The target is an Rrf2 family transcriptional regulator from Bacteroidota.

Target sequence: MNKFPSISEASSIAIHSLALVANHRGSINVNQMAKKTGFSRNHIAKVMQLLVRQGYLRSGRGPKGGFELLKEAGKVNLLEIIELIEGKMEHSFCGIDEGRCPFESCVFGNLPAEFSERFRKFYENRKISEIKLENNTELNKN

Starting nanobody, numbered sequentially along its chain: EVQLVESGGGVVQPGGSLRLSCVASRIDFSDNGMAWYRQTPGNQRDWLATITYVGYTDYADSVKGRFTVSRDNAKNTVYLQMNSLRPEDTALYYCRDFANDYWGQGTLVTVSS

The predicted pose of the binder on its target:
């Protein structure tokens, strides 16, 4: 149901990996991200390339190359990353294409719209810079 | 081969406005993040603005509120609207395609007092 707000594995990878990049001293590569998060290396690599294509990250050369932020972590909210991956949120959740619904109002009432608005408001106000590593020891050791 | 062509530069008085365009050829950049940079002689290229394929924008503090980036994916074009221009905005302006790491040749903007 691509119209209802959701956090897919790809969105979760993007946000966790951006947070790791933002907290890491120097560049961090796909192997390090996979070790810390447990997501598959191939899936992380795919998501990281999407973020590079959109100007969030710069990648280094070679298989040991890592990633660094191109944007300030305090300027990147979670909603923009979710929508980059999931698409812009629409307030329909039922799977009927816009314009095909035969009813005057949504048969599910206001609840889907209320969820979408609360979801949007919450994540547009949450920045990558607000996500901290436990004990902050990874910044000092790497 | 891929080309990015900037245009719209020129000479303008302080306080004036210009609109720059960047047109891509031989590729569809509708899936790409695009950015504007500028460069003065002897200095590194300075980032100004970024726009993602879905339209999220970000700006350097030095131009926020004065410059606006936009895109028309149907025309393979990204724009930079520059208002309230100052002498320190004099530079060679470049667009950038993040997916292919390409740069244009630049368009010169001169703000003369």
């Amino acid at each position: 149901m691509n119209k209802f707000p959701s956090i897919s594995e790809a969105s979760s990878i993007a946000i966790h990996s951006l947070a790791l990049v933002a907290n890491h001293r120097g560049s961090i590569n796909v192997n390090q991200m996979a070790k810390k998060t447990g997501f598959s290396r191939n899936h992380i690599a795919k998501v990281m390339q999407l973020l590079v294509r959109q100007g969030y990250l710069r990648s280094g050369r070679g298989p040991k190359g890592g990633f660094e932020l191109l944007k300030e972590a305090g300027k990147v909210n979670l909603l923009e990353i979710i929508e980059l991956i999931e698409g812009k949120m629409e307030h329909s959740f039922c799977g009927i294409d816009e314009g095909r619904c035969p009813f005057e109002s949504c048969v599910f009432g206001n609840l889907p719209a209320e969820f979408s608005e609360r979801f949007r408001k919450f994540y547009e106000n949450r920045k990558i810079s607000e996500i901290k590593l436990e004990n902050n020891t990874e910044l000092n050791k790497n | 081969e891929v080309q990015l062509v900037e245009s719209g530069g020129g000479v303008v008085q302080p306080g004036g406005s210009l609109r720059l365009s960047c047109v891509a050829s031989r590729i569809d950049f509708s899936d790409n993040g695009m950015a504007w940079y500028r460069q003065t002689p002897g200095n590194q290229r300075d980032w100004l603005a970024t726009i993602t394929y879905v339209g999220y924008t970000d700006y350097a503090d030095s131009v926020k509120g004065r410059f606006t980036v936009s895109r028309d994916n149907a025309k393979n074009t990204v724009y930079l609207q520059m208002n309230s221009l100052r002498p320190e905005d004099t530079a060679l302006y470049y667009c950038r395609d993040f997916a292919n790491d390409y740069w244009g040749q630049g368009t010169l903007v001169t703000v003369s007092s």

Every structure and every effect on binding described here is a model's prediction, presumably a reasonable guess, and none has been measured.

The first step substitutes F to L at position 98, in the binder's CDR3, where the ring rests against the target's G55 and L70. Predicted affinity decreases relative to the starting design, which remains the incumbent. L98 only grazes target residues V52 through G55 and no longer reaches L70, although the binder's D58 picks up a contact with target K71. Leucine is hydrophobic too, but it probably lacks the reach and flat face to cover this patch.

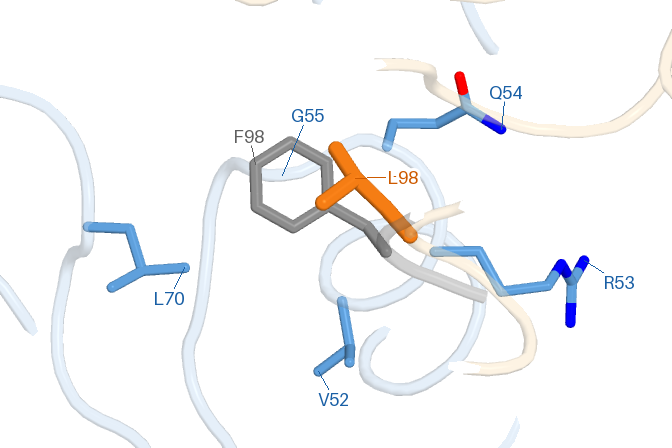
F to L at position 98 near target V52 through G55 and L70, with the old side chain gray, the new one orange and target residues blue. In every panel, a dashed line is a polar contact in that particular model; the discussion ignores those that don't recur across predictions.

Next comes N to E at position 32, in CDR1, where the asparagine hydrogen-bonds to the target's R53. The substitution is expected to hurt and is dropped. Glutamate might seem a natural partner for arginine, yet E32 forms no salt bridge and merely brushes R53 and Q54. The longer side chain may be unable to place its charge usefully.

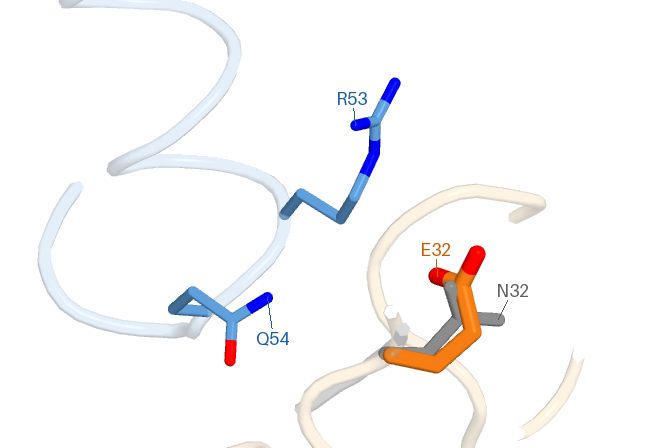
N to E at position 32, beside target R53 and Q54.

The neighboring CDR1 residue is changed from G to L at position 33. The glycine's main chain hydrogen-bonds to the main chain of target R53 and also to Q54. Computed binding goes down sharply, and the model can no longer place the nanobody with confidence. Main-chain bonds require a close approach, which a bulky side chain would plausibly block.

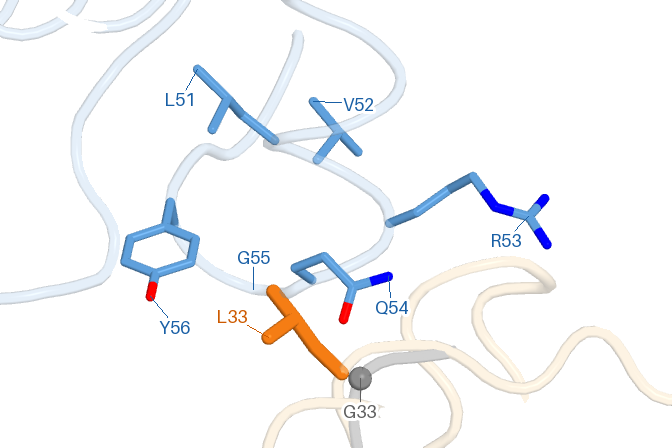
G to L at position 33, laid onto the earlier design's pose, with target L51 through Y56.

The following step makes G to S at position 33, on the same glycine that bonds to target R53 and Q54. Predicted affinity again decreases greatly, with no reliable pose. Serine is small, so the site may have no room for any side chain, or it may need a backbone shape that only glycine adopts easily.

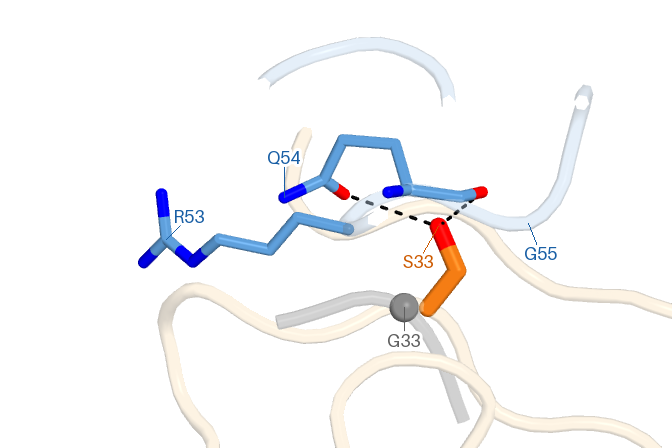
G to S at position 33, with target R53, Q54 and G55.

In CDR2, the substitution T to V at position 50 replaces a residue that leans on the target's K71. This is expected to hurt badly, and the binding geometry becomes uncertain. Valine has nearly the shape of threonine, with a methyl in place of the hydroxyl, so the hydroxyl presumably matters. The contact with K71 does not by itself explain so large a loss.

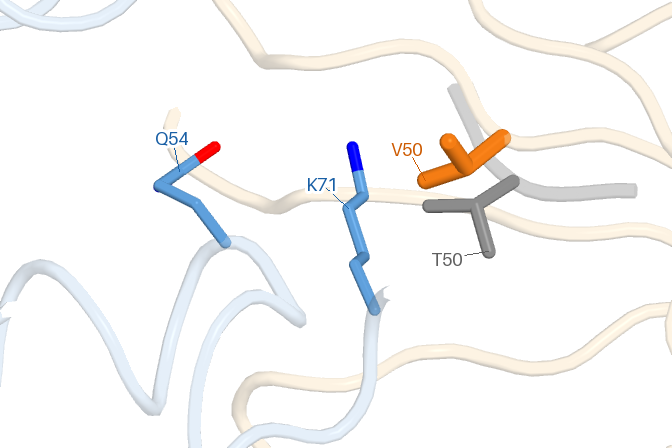
T to V at position 50, near target Q54 and K71.

Also in CDR2, T to S at position 52 alters a residue that packs against the target's Y56. Computed binding goes down, and the starting design is still the incumbent. No dependable pose emerges to show new contacts. Serine keeps the hydroxyl and gives up the methyl, which may be needed for a snug fit against the aromatic ring.

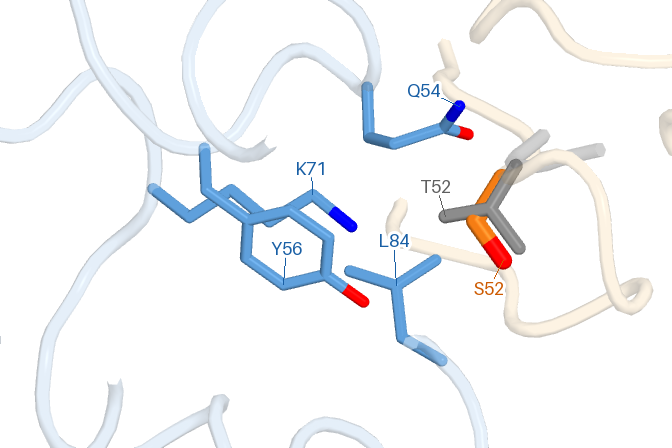
T to S at position 52, among target Q54, Y56, K71 and L84.

Back in CDR3, the next substitution is A to G at position 99, where the alanine lies against the target's R53. Predicted affinity increases, and this variant becomes the incumbent. G99 makes only glancing contact with R53, so added packing does not account for the gain. Removing the methyl may relieve crowding or let the loop settle more comfortably beside the arginine.

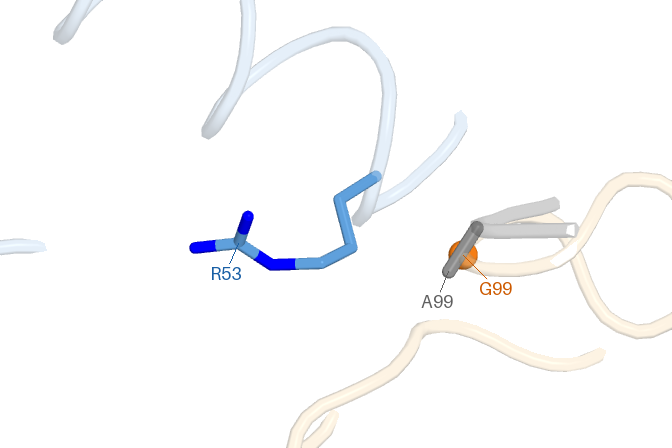
A to G at position 99, next to target R53.

With G99 in place, G to S at position 33 is tried again, at the glycine whose main chain holds target R53 and Q54. It is expected to hurt severely here too, and the model finds no convincing placement. Whatever freedom CDR3 has gained apparently does not make room in CDR1.

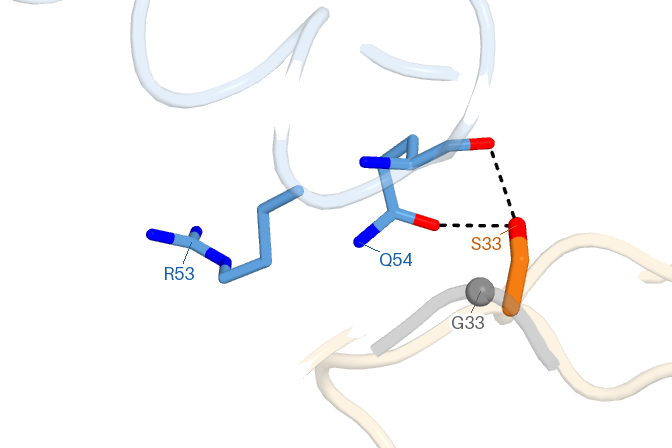
G to S at position 33 in the G99 design, with target R53 and Q54.

Another step takes G to N at position 33, again at the main-chain link to target R53 and Q54. Computed binding goes far down, without a trustworthy pose. Asparagine tolerates unusual backbone angles better than most residues, so its result, alongside those of leucine and serine, suggests that lack of space is at least part of the problem.

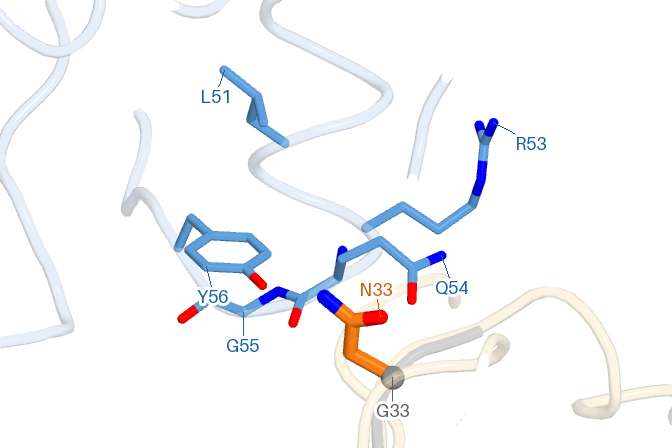
G to N at position 33, laid onto the earlier design's pose, with target L51 and R53 through Y56.

The substitution V to H at position 54 falls in CDR2, where the valine packs against L84 on a target helix. Predicted affinity decreases, so the valine stays. H54 still touches L84, and the contacts alone reveal little difference. A polar ring is probably a poorer companion for leucine than a compact hydrocarbon.

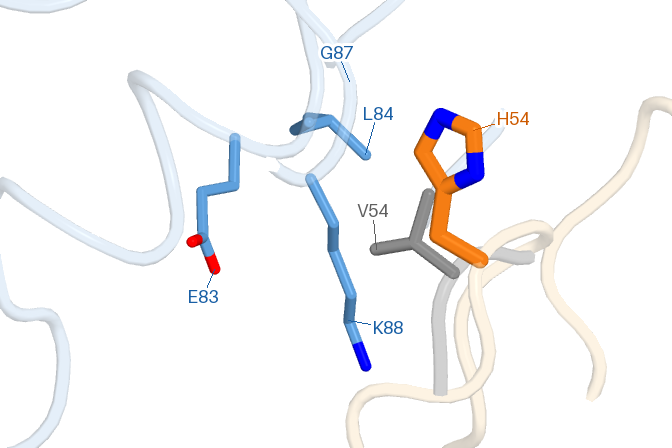
V to H at position 54, near target E83, L84, G87 and K88.

Then comes T to I at position 52, the threonine that rests on the target's Y56. A large loss of binding is predicted, and the complex has no well-defined arrangement. Isoleucine keeps the branching but is bigger and has no hydroxyl. Taken with serine, it suggests that this site is sensitive to size in both directions, and perhaps to polarity.

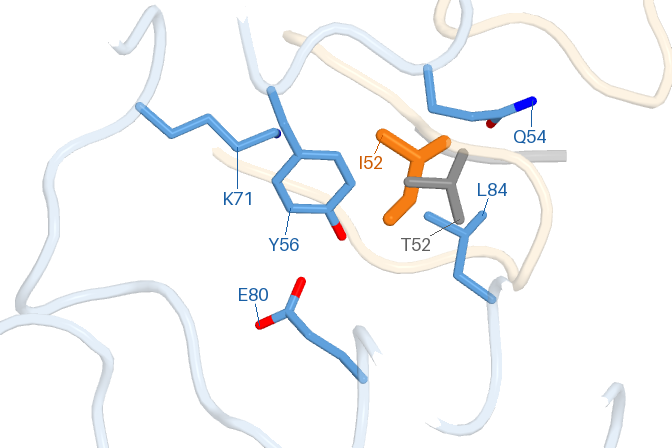
T to I at position 52, among target Q54, Y56, K71, E80 and L84.

In CDR1, D to E at position 31 lengthens a residue that hydrogen-bonds to the target's Q54 through its main chain. Computed binding is essentially unchanged, and the incumbent is retained. E31 makes the same bond, which presumably does not depend on the length of the side chain.

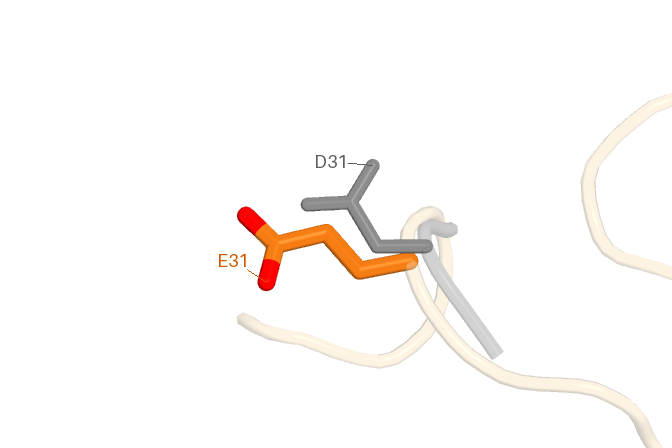
D to E at position 31, with no target residue close enough to be drawn.

The next step is T to H at position 52, exchanging the threonine against target Y56 for a ring. This is expected to hurt a great deal. H52 nevertheless packs on the target's Q54 and Y56 and hydrogen-bonds to Y56 and the main chain of Q54, while binder D58 gains contact with target K71. The new contacts do not explain the loss; fitting in the ring may cost more in strain or buried polarity than they repay.

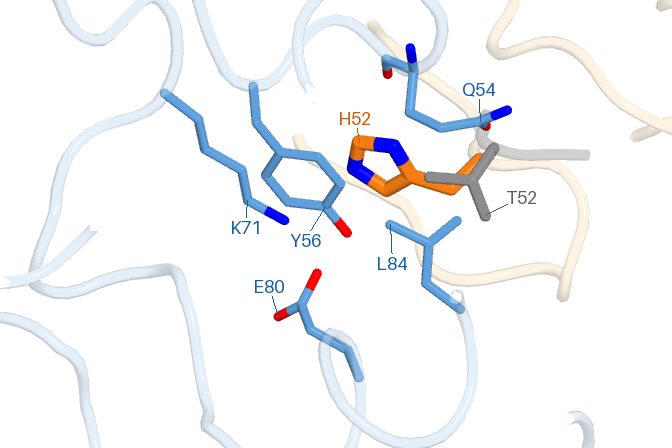
T to H at position 52, among target Q54, Y56, K71, E80 and L84.

Further along CDR2 is D to N at position 58. The aspartate forms a salt bridge with target K75 in the starting design, but in the incumbent it only skims K71 and K75. Computed binding goes up, and the new incumbent carries both N58 and G99.

N58 packs against the target's A73 and hydrogen-bonds to its main chain. The binder's framework also joins in: Y37 hydrogen-bonds to target E72, and both Y37 and W47 pack against it, while binder Y59 loses its main-chain bond to target K75. An amide can donate a hydrogen bond to a carbonyl, which a charged aspartate cannot. Shedding the negative charge may also ease the approach to E72.

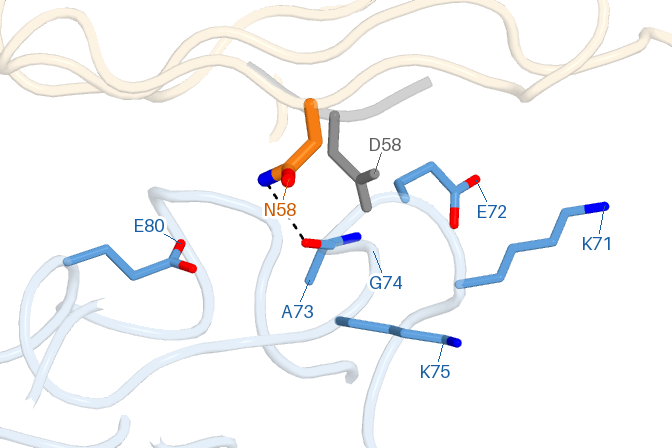
D to N at position 58, with target K71 through K75 and E80.

On this design, N to S at position 32 replaces an asparagine that now sits only loosely against target R53 and Q54. Predicted affinity holds about level, and the substitution is not carried forward. S32 hydrogen-bonds to target R53, which also gains a salt bridge from binder D31 and main-chain bonding from G99. These additions bring no clear benefit, perhaps because exposed polar groups simply trade water for one another. Short, neutral side chains seem to suit the position better than glutamate.

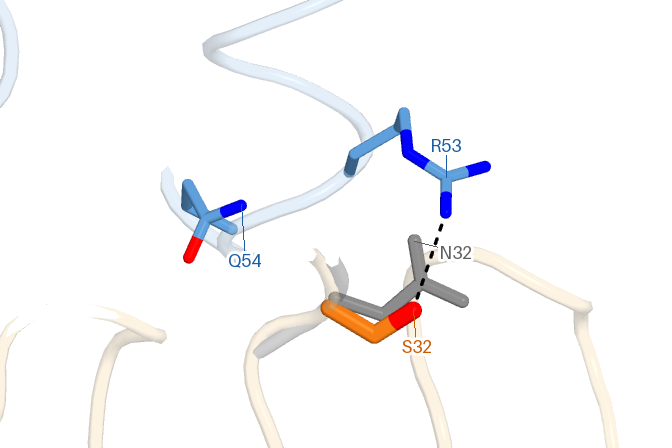
N to S at position 32, beside target R53 and Q54.

The substitution D to K at position 31 reverses the charge of the residue whose main chain bonds to target Q54. It is expected neither to help nor to hurt appreciably, and D31 stays. K31 preserves the bond, as glutamate does, which suggests that the side chain contributes little here.

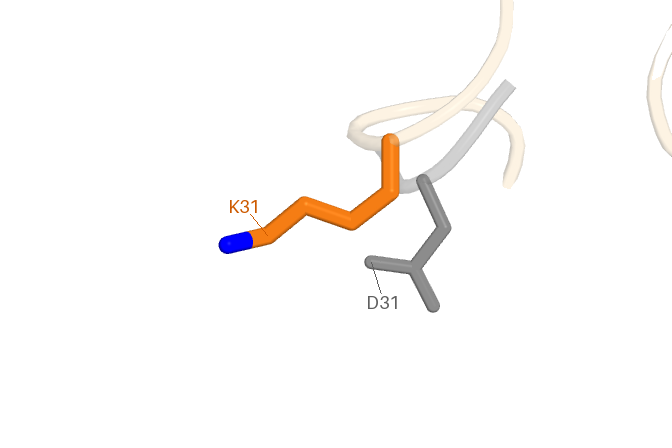
D to K at position 31, with no target residue near enough to be shown.

Next, T to Y at position 52 puts a large aromatic residue where the threonine meets target Y56. Predicted affinity decreases steeply. Y52 packs on the target's Q54 and Y56, but the adjacent binder Y53 loses its packing on Q54 and its hydrogen bond to the main chain of L84. New bonds from binder Y56 to target E83 and from binder G99 to target R53 do not compensate. The ring probably displaces its neighbor, consistent with a site closely fitted to threonine.

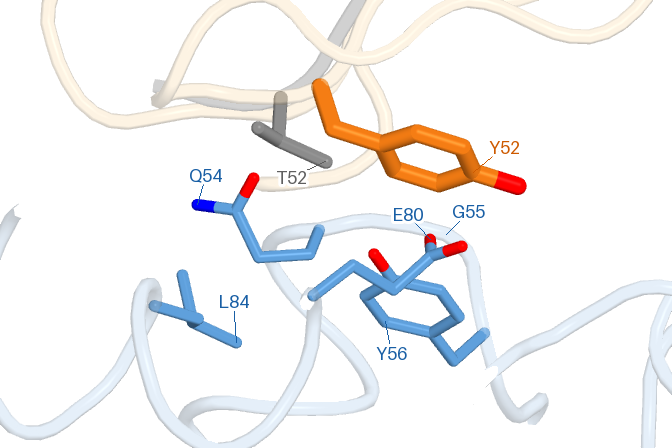
T to Y at position 52, with target Q54, G55, Y56, E80 and L84.

At the base of CDR3, R to H at position 96 replaces an arginine that forms a salt bridge with the target's E72 in the incumbent. Computed binding goes down, and the arginine is kept. H96 has no lasting contact with the target, and binder T50 loses its hydrogen bond to the main chain of E72, although binder Y56 gains packing and a hydrogen bond with target E83. Histidine, shorter and mostly uncharged, is probably unable to hold the glutamate in place.

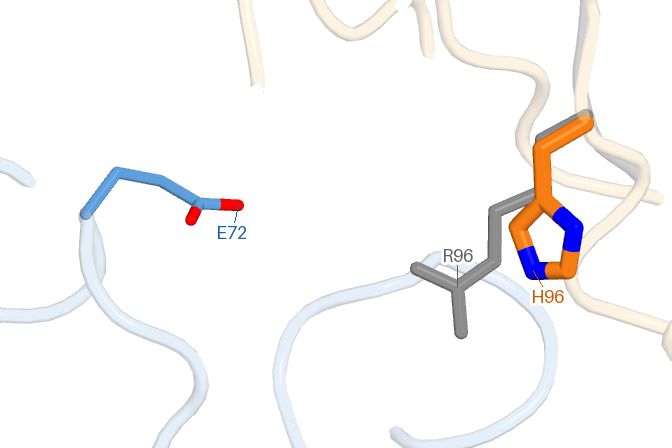
R to H at position 96, with target E72.

The best design overall carries A to G at position 99 and D to N at position 58. Its predicted binding is far better than that of the start, and its modelled interface is moderately confident.

Final sequence: EVQLVESGGGVVQPGGSLRLSCVASRIDFSDNGMAWYRQTPGNQRDWLATITYVGYTNYADSVKGRFTVSRDNAKNTVYLQMNSLRPEDTALYYCRDFGNDYWGQGTLVTVSS

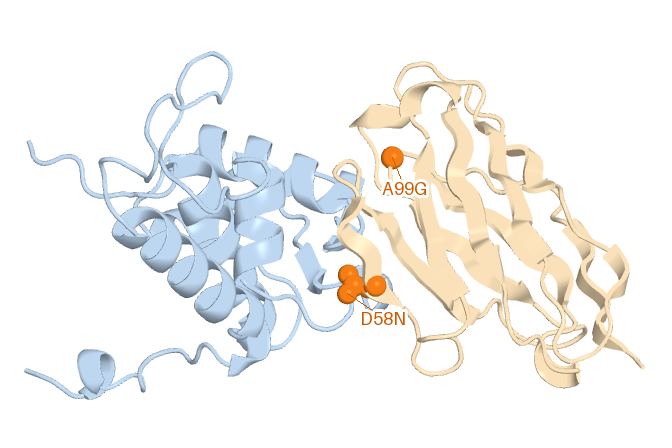
The whole final complex, with the target pale blue, the binder pale orange and the side chains that differ from the start as orange spheres.

Against this target, the predictions favor a close main-chain approach to R53 and Q54, with glycine at binder position 33 and glycine over alanine at 99. They favor the aromatic F98 across the target's G55 and L70, threonine at 52 against the target's Y56, and Y53 with the compact, hydrophobic V54 on the target's L84. Binder Y56, never varied here, meets target N77 and E80.

Around the target's E72 and A73, the favored residues are a long, positive arginine at binder position 96, a hydroxyl-bearing threonine at 50 and a neutral amide at 58, supported by the framework aromatics Y37 and W47. Position 31 appears to accept either charge, and position 32 asparagine or serine. The predictions argue against adding a side chain at 33, going smaller or larger than threonine at 52, and placing glutamate at 32, valine at 50, leucine at 98 or histidine at 54 or 96. Extra contacts alone are a poor guide, since a variant can gain them and still lose predicted affinity.